A helical minibinder against a DUF1573 protein

The chemical problem at this site is to cover greasy side chains while accommodating the charges and exposed backbone around them. The target is a DUF1573 domain-containing protein from Flavobacteriales, and the surface in question combines a short helix, several strands and nearby loops. All structures and binding effects described here are computed, and none has been tested by experiment.

The target sequence is: MKNKLWLGIIALTLFSCEEKKESVKEETKEVAQQEQQNLEQAPVKEPIFSPIRRQEKLIKEAQEKPLTNLVISENHFDFKDIKQGETVEHQFEFTNSGKKPLIISAVKPGCGCTISEYTQEPILPGKKGFVTLKFNAMNFQGMVRKSAEVYANVEQLPIVLTFSANVIPQKK

The starting binder, a miniprotein of 84 residues, is: MERFKKFIDIQIRKARQLNPQNVPELERLRRELERARSPREMIRILEELRRFVEENAQDPDWLREKLEQIEELRRMLEEELRRQ

Co-folded model of the target and the binder:
């Protein structure tokens, strides 16, 4: 207790005077203080989670390219029974049925699935592209239904891909 | 305003592929939203949607995602209401 009190008194008194000697007296600090204040205000304004606005941005960015059309042979895949802890994948195929290159600009999986890969290069008219969804069944059991959203230069967005599975618990 | 309509349209497309039993109620809410004339009316419809997703949640992660989206829409509508 006595040592802390001694250190506390010196620190408080010296900090008031010494901080003024270095930080206050020096005029470069006005620039640094303004920059720090701007940084603090900017981060505080950004923490608001905005999934709707993020989706709108993805749609706008995708549709900035000349629009085309696509045909998808299947938009849903049923994995049926899978074992808990298993990882499964399915590739969804698209055909560019329009007259402009089809560009997949983003794929946003829902909770519990990830994107294995998707066609990065422009897909020419009449050609095919792919999106592969991956699902890790480690933390699931029973019926699961998941979705992913695909963003490309087409009129109706997002493109919705879905899958279902029945995750069999591991008893062993 | 258009954000809420777009949101429900996306949910209807998802439901047709995953949960067809949910489509009738989502379409009913969408029709009510088309006729809504004020942010207050839209907030009432949004609260009906919130109750529906809570009662028909498929899993906790799905529910969290939907509630976050609904809460963002609510904030936008409340801001519009304050400007009136």
């Amino acid at each position: 207790m006595k040592n802390k009190l001694w250190l506390g008194i010196i620190a408080l008194t010296l900090f008031s005077c010494e901080e003024k000697k270095e930080s206050v007296k020096e005029e470069t600090k006005e620039v640094a203080q303004q920059e720090q204040q701007n940084l603090e205000q900017a981060p505080v304004k950004e923490p608001i989670f905005s999934p709707i606005r993020r989706q709108e941005k993805l749609i706008k960015e995708a549709q900035e390219k000349p629009l085309t059309n696509l045909v998808i042979s299947e938009n849903h895949f049923d994995f049926k029974d899978i074992k808990q802890g298993e990882t499964v994948e399915h590739q969804f195929e698209f055909t560019n049925s329009g007259k402009k290159p089809l560009i997949i600009s983003a794929v946003k999986p829902g909770c519990g699935c990830t994107i294995s890969e998707y066609t990065q290069e422009p897909i020419l008219p009449g050609k095919k592209g792919f999106v592969t969804l991956k699902f890790n069944a480690m933390n699931f059991q029973g019926m699961v239904r998941k979705s992913a959203e695909v963003y490309a230069n087409v009129e109706q967005l997002p493109i919705v891909l879905t899958f279902s599975a029945n995750v069999i618990p591991q008893k062993k | 305003m258009e954000r809420f309509k777009k949101f429900i349209d996306i949910q209807i497309r998802k439901a047709r592929q995953l949960n067809p039993q949910n489509v009738p109620e989502l379409e009913r809410l969408r029709r009510e939203l088309e006729r809504a004339r004020s942010p207050r009316e839209m907030i009432r419809i949004l609260e009906e949607l919130r109750r529906f997703v809570e009662e028909n949640a498929q899993d906790p992660d799905w529910l969290r995602e939907k509630l976050e989206q609904i809460e963002e829409l609510r904030r936008m509508l409340e801001e519009e209401l304050r400007r009136q």

The binder lays its first helix across target I52, P158 and V160. Its fourth helix meets target F49 through R53, and the preceding loop approaches target K146. Each mutant is made from the best design so far and compared with it.

Introducing E72→Q into the binder sharply lowers its predicted affinity. On the fourth helix, E72 lies against target S50, P51 and I52 and hydrogen bonds to the backbone of target I52 and R53. With glutamine, no reliable bound structure emerges. The shapes are similar, so the charge probably matters: a carboxylate suits the exposed backbone NH groups at the start of a helix.

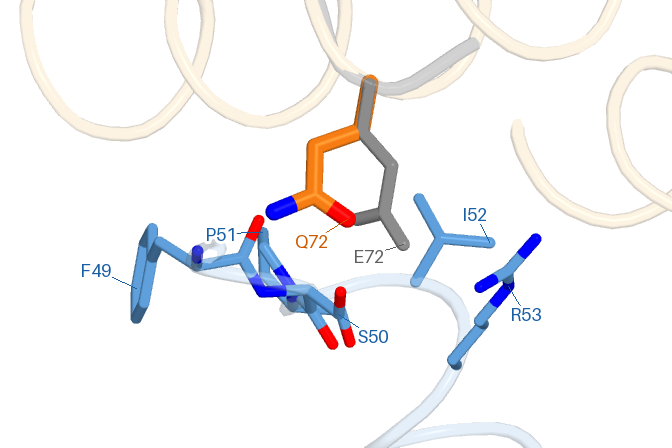
E72→Q overlaid on the earlier pose near target S50 to R53, with the old side chain gray, the new one orange and target residues blue. Here and below, any dashes link polar atoms that lie close in one sampled model; some don't hold up in repeat predictions, and the text doesn't count them.

The binder is next changed by M1→S/D59→N, and a large loss of binding is predicted. M1 has no lasting contact with the target, whereas D59, in the loop, forms a salt bridge with target K146. The mutant cannot be placed with confidence. Suspicion falls on the lost charge, though this pair cannot separate the swaps.

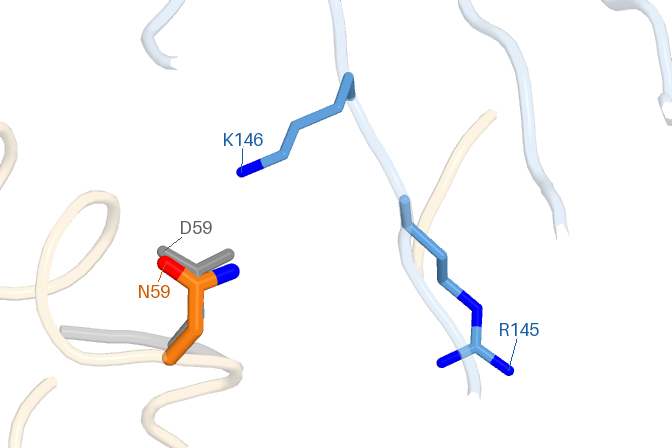
D59→N overlaid on the earlier pose near target R145 and K146.

With R13→N/D59→N, modeled affinity is much weaker. On the first helix, N13 hydrogen bonds to the backbone of target L157 and P158, as the arginine does, but N59 loses the bridge to target K146. The binder shifts, moving its I10 from target P158 to Q55 and I59 and taking its K14 away from target E149.

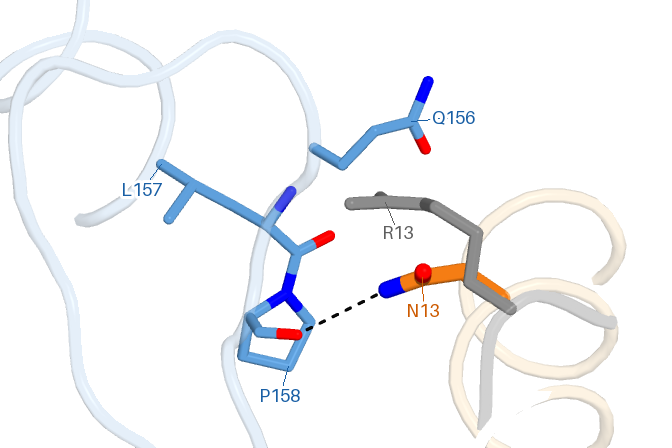
R13→N near target Q156, L157 and P158, with the old binder overlaid on the new pose.

D59→N alone probably makes a far worse binder. No dependable pose is found, so this swap is enough to do damage of the size seen in both double mutants. Asparagine keeps the dimensions of aspartate without its charge, which suggests that pairing with target K146 helps anchor the loop.

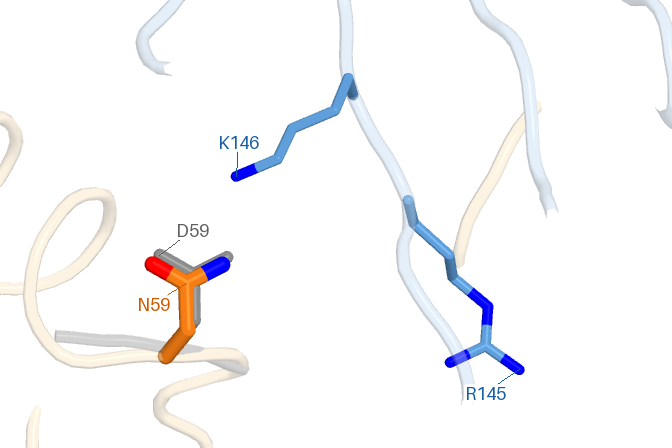
The single swap D59→N overlaid on the earlier pose beside target R145 and K146.

Introducing R13→N/K14→M raises the predicted affinity. N13 retains the hydrogen bonds to the backbone of target L157 and P158. M14 gives up the lysine's salt bridge with target E149, but still rests against that residue and target V160, and adds target P158. As the binder shifts, its I10 moves onto target Q55 and I59, and its Q17 trades a hydrogen bond to the backbone of target N75 for one to that of P158. Methionine plausibly suits the nonpolar patch, though the credit belongs to the pair. This becomes the best design so far.

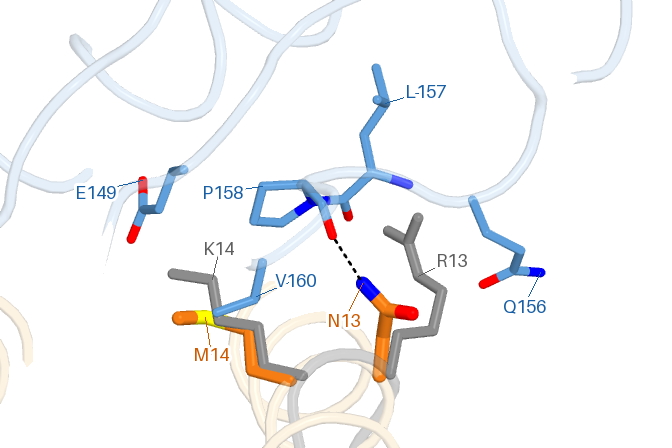
R13→N/K14→M near target E149, L157, P158 and V160, with the old binder overlaid on the new pose.

The binder is changed by R3→Q, with no net effect expected on binding. Near the start of the first helix, R3 touches target I52 and forms a salt bridge with target E56. Glutamine keeps only the I52 contact, in a shifted pose. The bridge appears dispensable, and the swap is not kept.

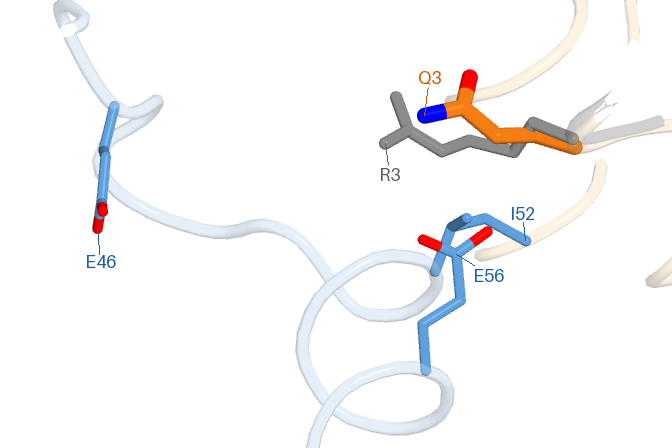
R3→Q near target E46, I52 and E56.

F7→M greatly weakens the computed affinity. Both side chains reach from the first helix to target I52, but with methionine the binder moves. Its I10 leaves target Q55 and I59, its N13 loses the bond to the backbone of target L157, and its R3 comes near the like charge of target R53. The rigid ring may set the helix's position in a way that a flexible chain cannot.

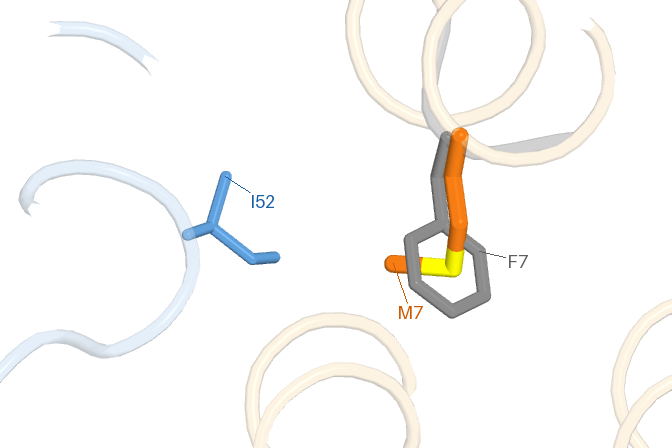
F7→M beside target I52.

Q17→D/Q69→R is probably a much poorer binder. Q17 lies on target V160 and hydrogen bonds to the backbone there and at P158. Across on the fourth helix, Q69 covers target P51 and I52 and bonds to target Q55. The mutant has no convincing placement. Aspartate is shorter and lacks an amide donor, while arginine adds bulk and charge near a nonpolar patch; either could be responsible.

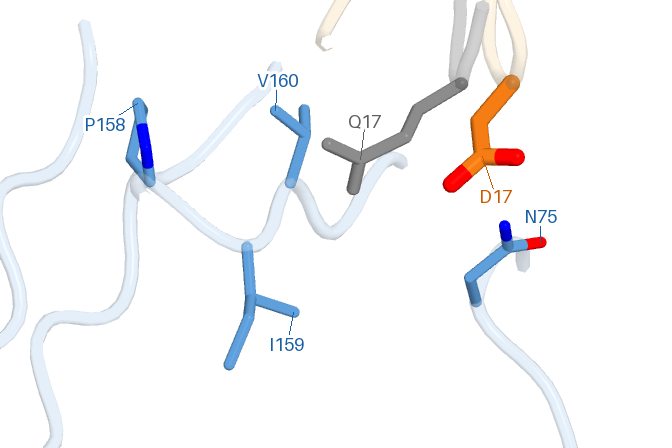
Q17→D overlaid on the earlier pose near target N75, P158, I159 and V160.

Introducing N13→R, with M14 left in place, lowers the predicted affinity. The restored arginine contacts target Q156 and bonds to the backbone of target L157, but loses asparagine's bond to P158. The shifted pose also brings binder R3 near target R53. So asparagine is preferred to arginine in this background, perhaps because it lets the helix sit more comfortably.

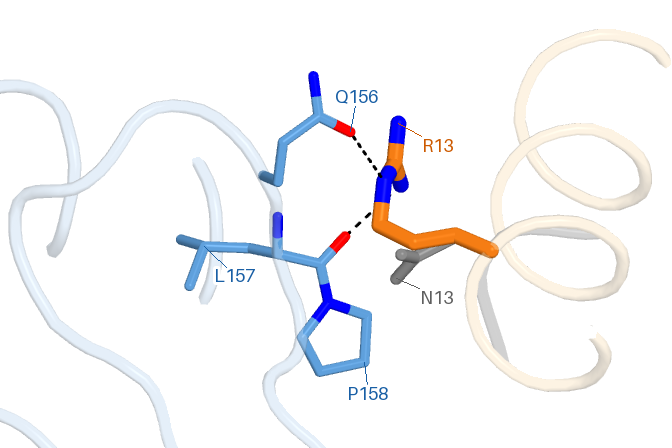
N13→R near target Q156, L157 and P158, with the old binder overlaid on the new pose.

The binder is changed by D59→Q/L73→Y, and severe impairment is predicted. In the parent, D59 pairs with target K146 and L73, on the fourth helix, sits against target I52. The mutant yields no trustworthy complex. Another neutral amide at binder position 59 could account for this, so the tyrosine cannot be judged separately.

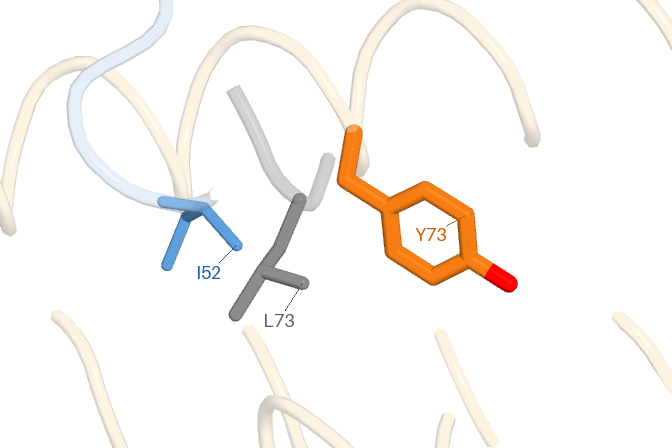
L73→Y overlaid on the earlier pose beside target I52.

For E72→R, the modeled affinity is far weaker. The glutamate, now hydrogen bonded to target S50 and the backbone of target I52, gives way to a long positive side chain, and no well-defined pose remains. Together with the glutamine result, this argues for a negative charge at the start of the target's helix.

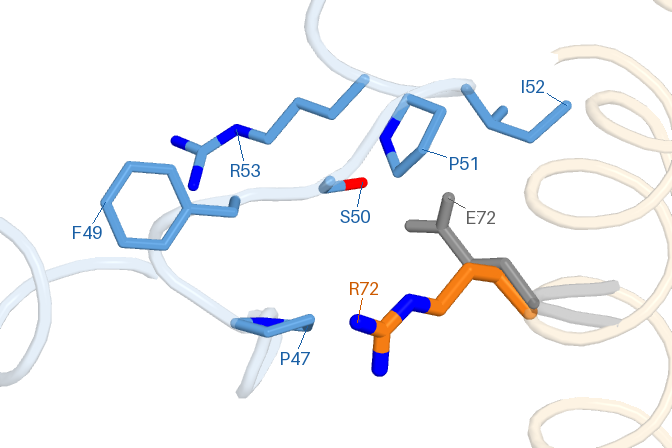
E72→R overlaid on the earlier pose near target F49 to R53.

I10→S is expected to bind far less well. On the first helix, I10 nestles against target Q55 and I59, while serine only grazes target Q55, L157 and P158. The binder shifts, its N13 losing the bond to the backbone of target P158 and its M14 leaving target E149. A small polar group presumably leaves this space underfilled.

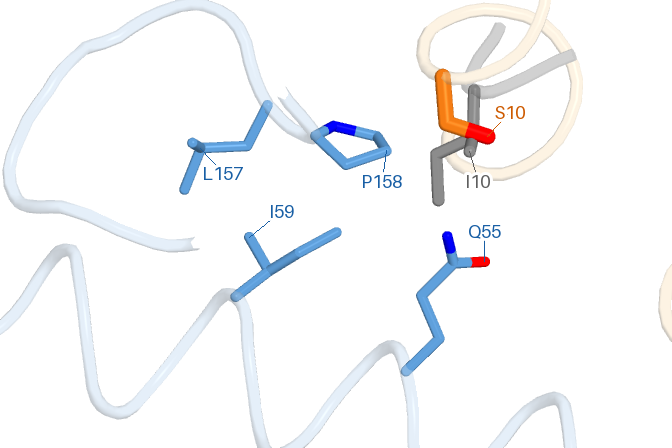
I10→S among target Q55, I59, L157 and P158.

Introducing N13→Y/D61→I causes a steep drop in predicted affinity. Tyrosine replaces the amide that bonds to the backbone of target L157 and P158. Isoleucine replaces an aspartate, early in the fourth helix, that touches target C111 and forms a salt bridge with target K146. The mutant's placement is too uncertain to interpret, and the loss cannot be assigned to either swap.

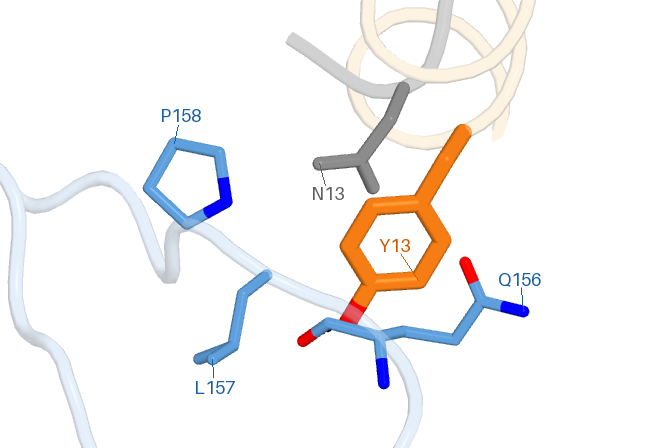
N13→Y near target Q156, L157 and P158.

The binder is changed by K66→R, and binding is predicted to strengthen. From the fourth helix, lysine scarcely reaches target E149, whereas arginine forms a salt bridge with it, probably helped by its longer reach and broad guanidinium group. In the adjusted pose, binder D59 settles against target K146 and bonds to the backbone of target S147. Binder M14 leaves target E149 and binder E65 loses a bridge to target K108, but the balance is favorable. R66 joins N13 and M14 in the best design so far.

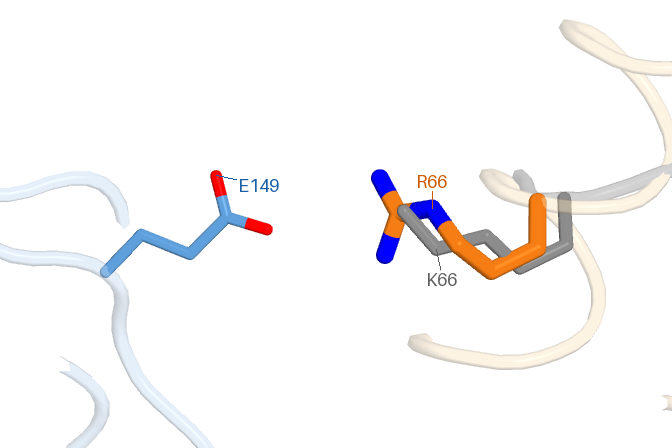
K66→R beside target E149.

Q21→E leaves the computed affinity about where it is. This position on the binder's second helix makes no persistent target contact with either side chain, so the added charge has no evident partner. The swap is not carried forward.

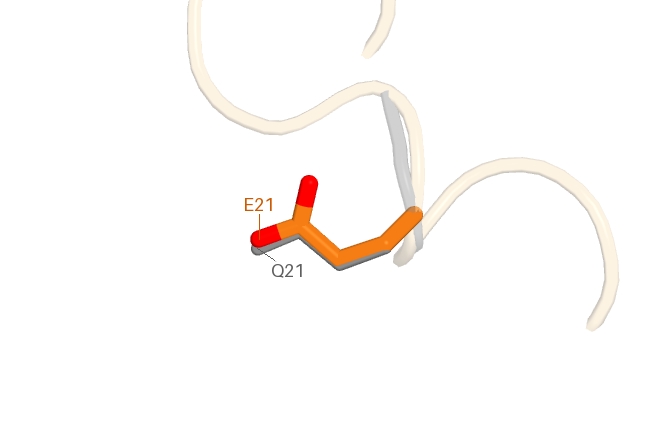
Q21→E, with the old binder overlaid on the new pose and no target residue near enough to draw.

K6→R/L81→A is probably a neutral change. On the first helix, R6 gains a salt bridge with target E56 that lysine does not make, while position 81, late in the fourth helix, stays clear of the target. As with the binder's R3, pairing with target E56 seems to count for little, though the alanine could mask a gain. Neither swap is kept.

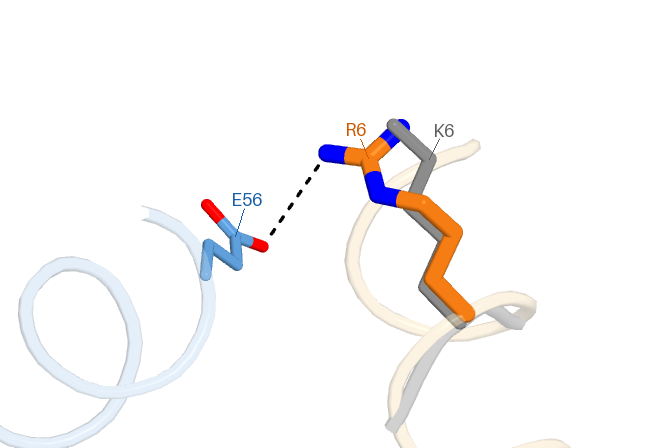
K6→R beside target E56.

Introducing I10→L/R64→S lowers the predicted affinity. Leucine keeps isoleucine's contact with target I59 but loses target Q55. Position 64, on the fourth helix, has no regular target contact before or after. The shape of the side chain at binder position 10 is the more visible explanation, but an indirect effect of the serine remains possible.

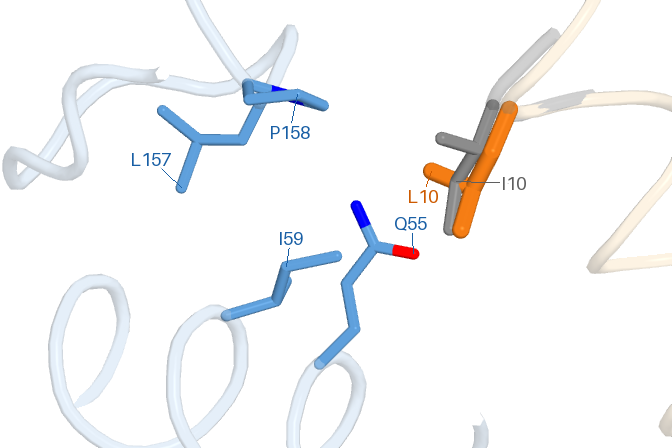
I10→L among target Q55, I59, L157 and P158.

The binder is changed by R3→Q/N13→F, and the predicted binding is essentially unchanged. Q3 loses the salt bridge to target E56 and only brushes that residue and target I52. F13 gives up asparagine's backbone hydrogen bonds and spreads over target Q156, L157, P158 and I159. Packing may compensate for those bonds. That a ring fits here also casts some suspicion on D61→I in the tyrosine mutant, though both the ring and the background differ. These swaps are not kept.

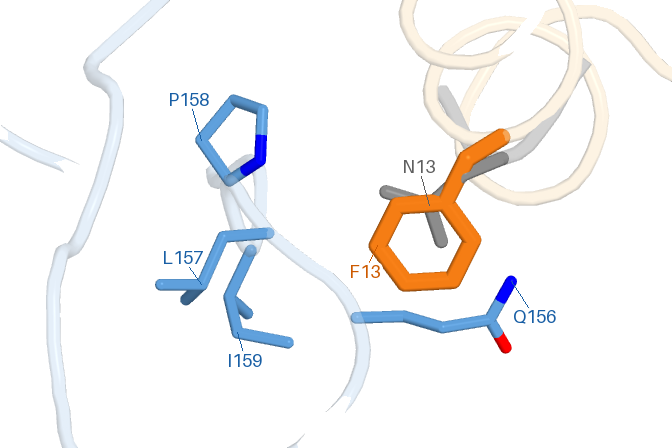
N13→F beside target Q156, L157, P158 and I159.

The best design overall carries R13→N/K14→M/K66→R. Its modeled interface is confident, and it is predicted to bind far better than the starting design.

Its sequence is: MERFKKFIDIQINMARQLNPQNVPELERLRRELERARSPREMIRILEELRRFVEENAQDPDWLRERLEQIEELRRMLEEELRRQ

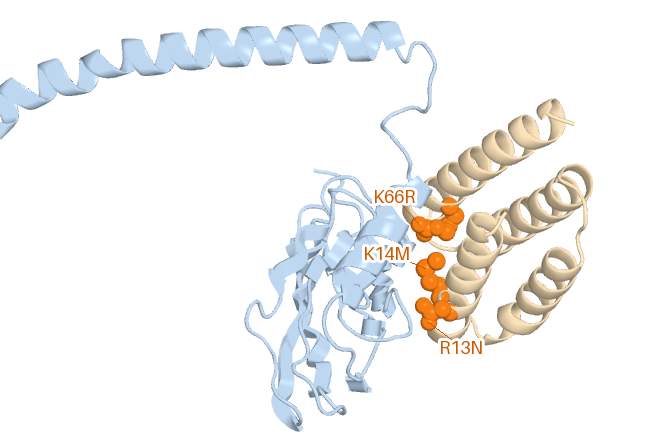
The final complex, with the target pale blue, the binder pale orange and the side chains changed by R13→N/K14→M/K66→R as orange spheres.

The predictions favor a binder with well-placed charges around a closely fitted nonpolar contact. It wants E72 at the start of the target's helix, D59 against target K146, and R66 reaching target E149. On the first helix, F7 should cover target I52, and I10 should fill the space by target Q55 and I59. N13 and M14 are favored together along target L157 to V160, though phenylalanine appears tolerated at binder position 13. The binder's Q17, D61, Q69 and L73 are sensible to retain, with the caution that each was changed only alongside another residue.

The swaps to avoid, on these predictions, are those that neutralize the binder's D59, neutralize or reverse its E72, replace its F7 with a flexible chain, shrink its I10 or return arginine to its position 13. Salt bridges to target E56 and added charge at binder position 21 appear to offer little.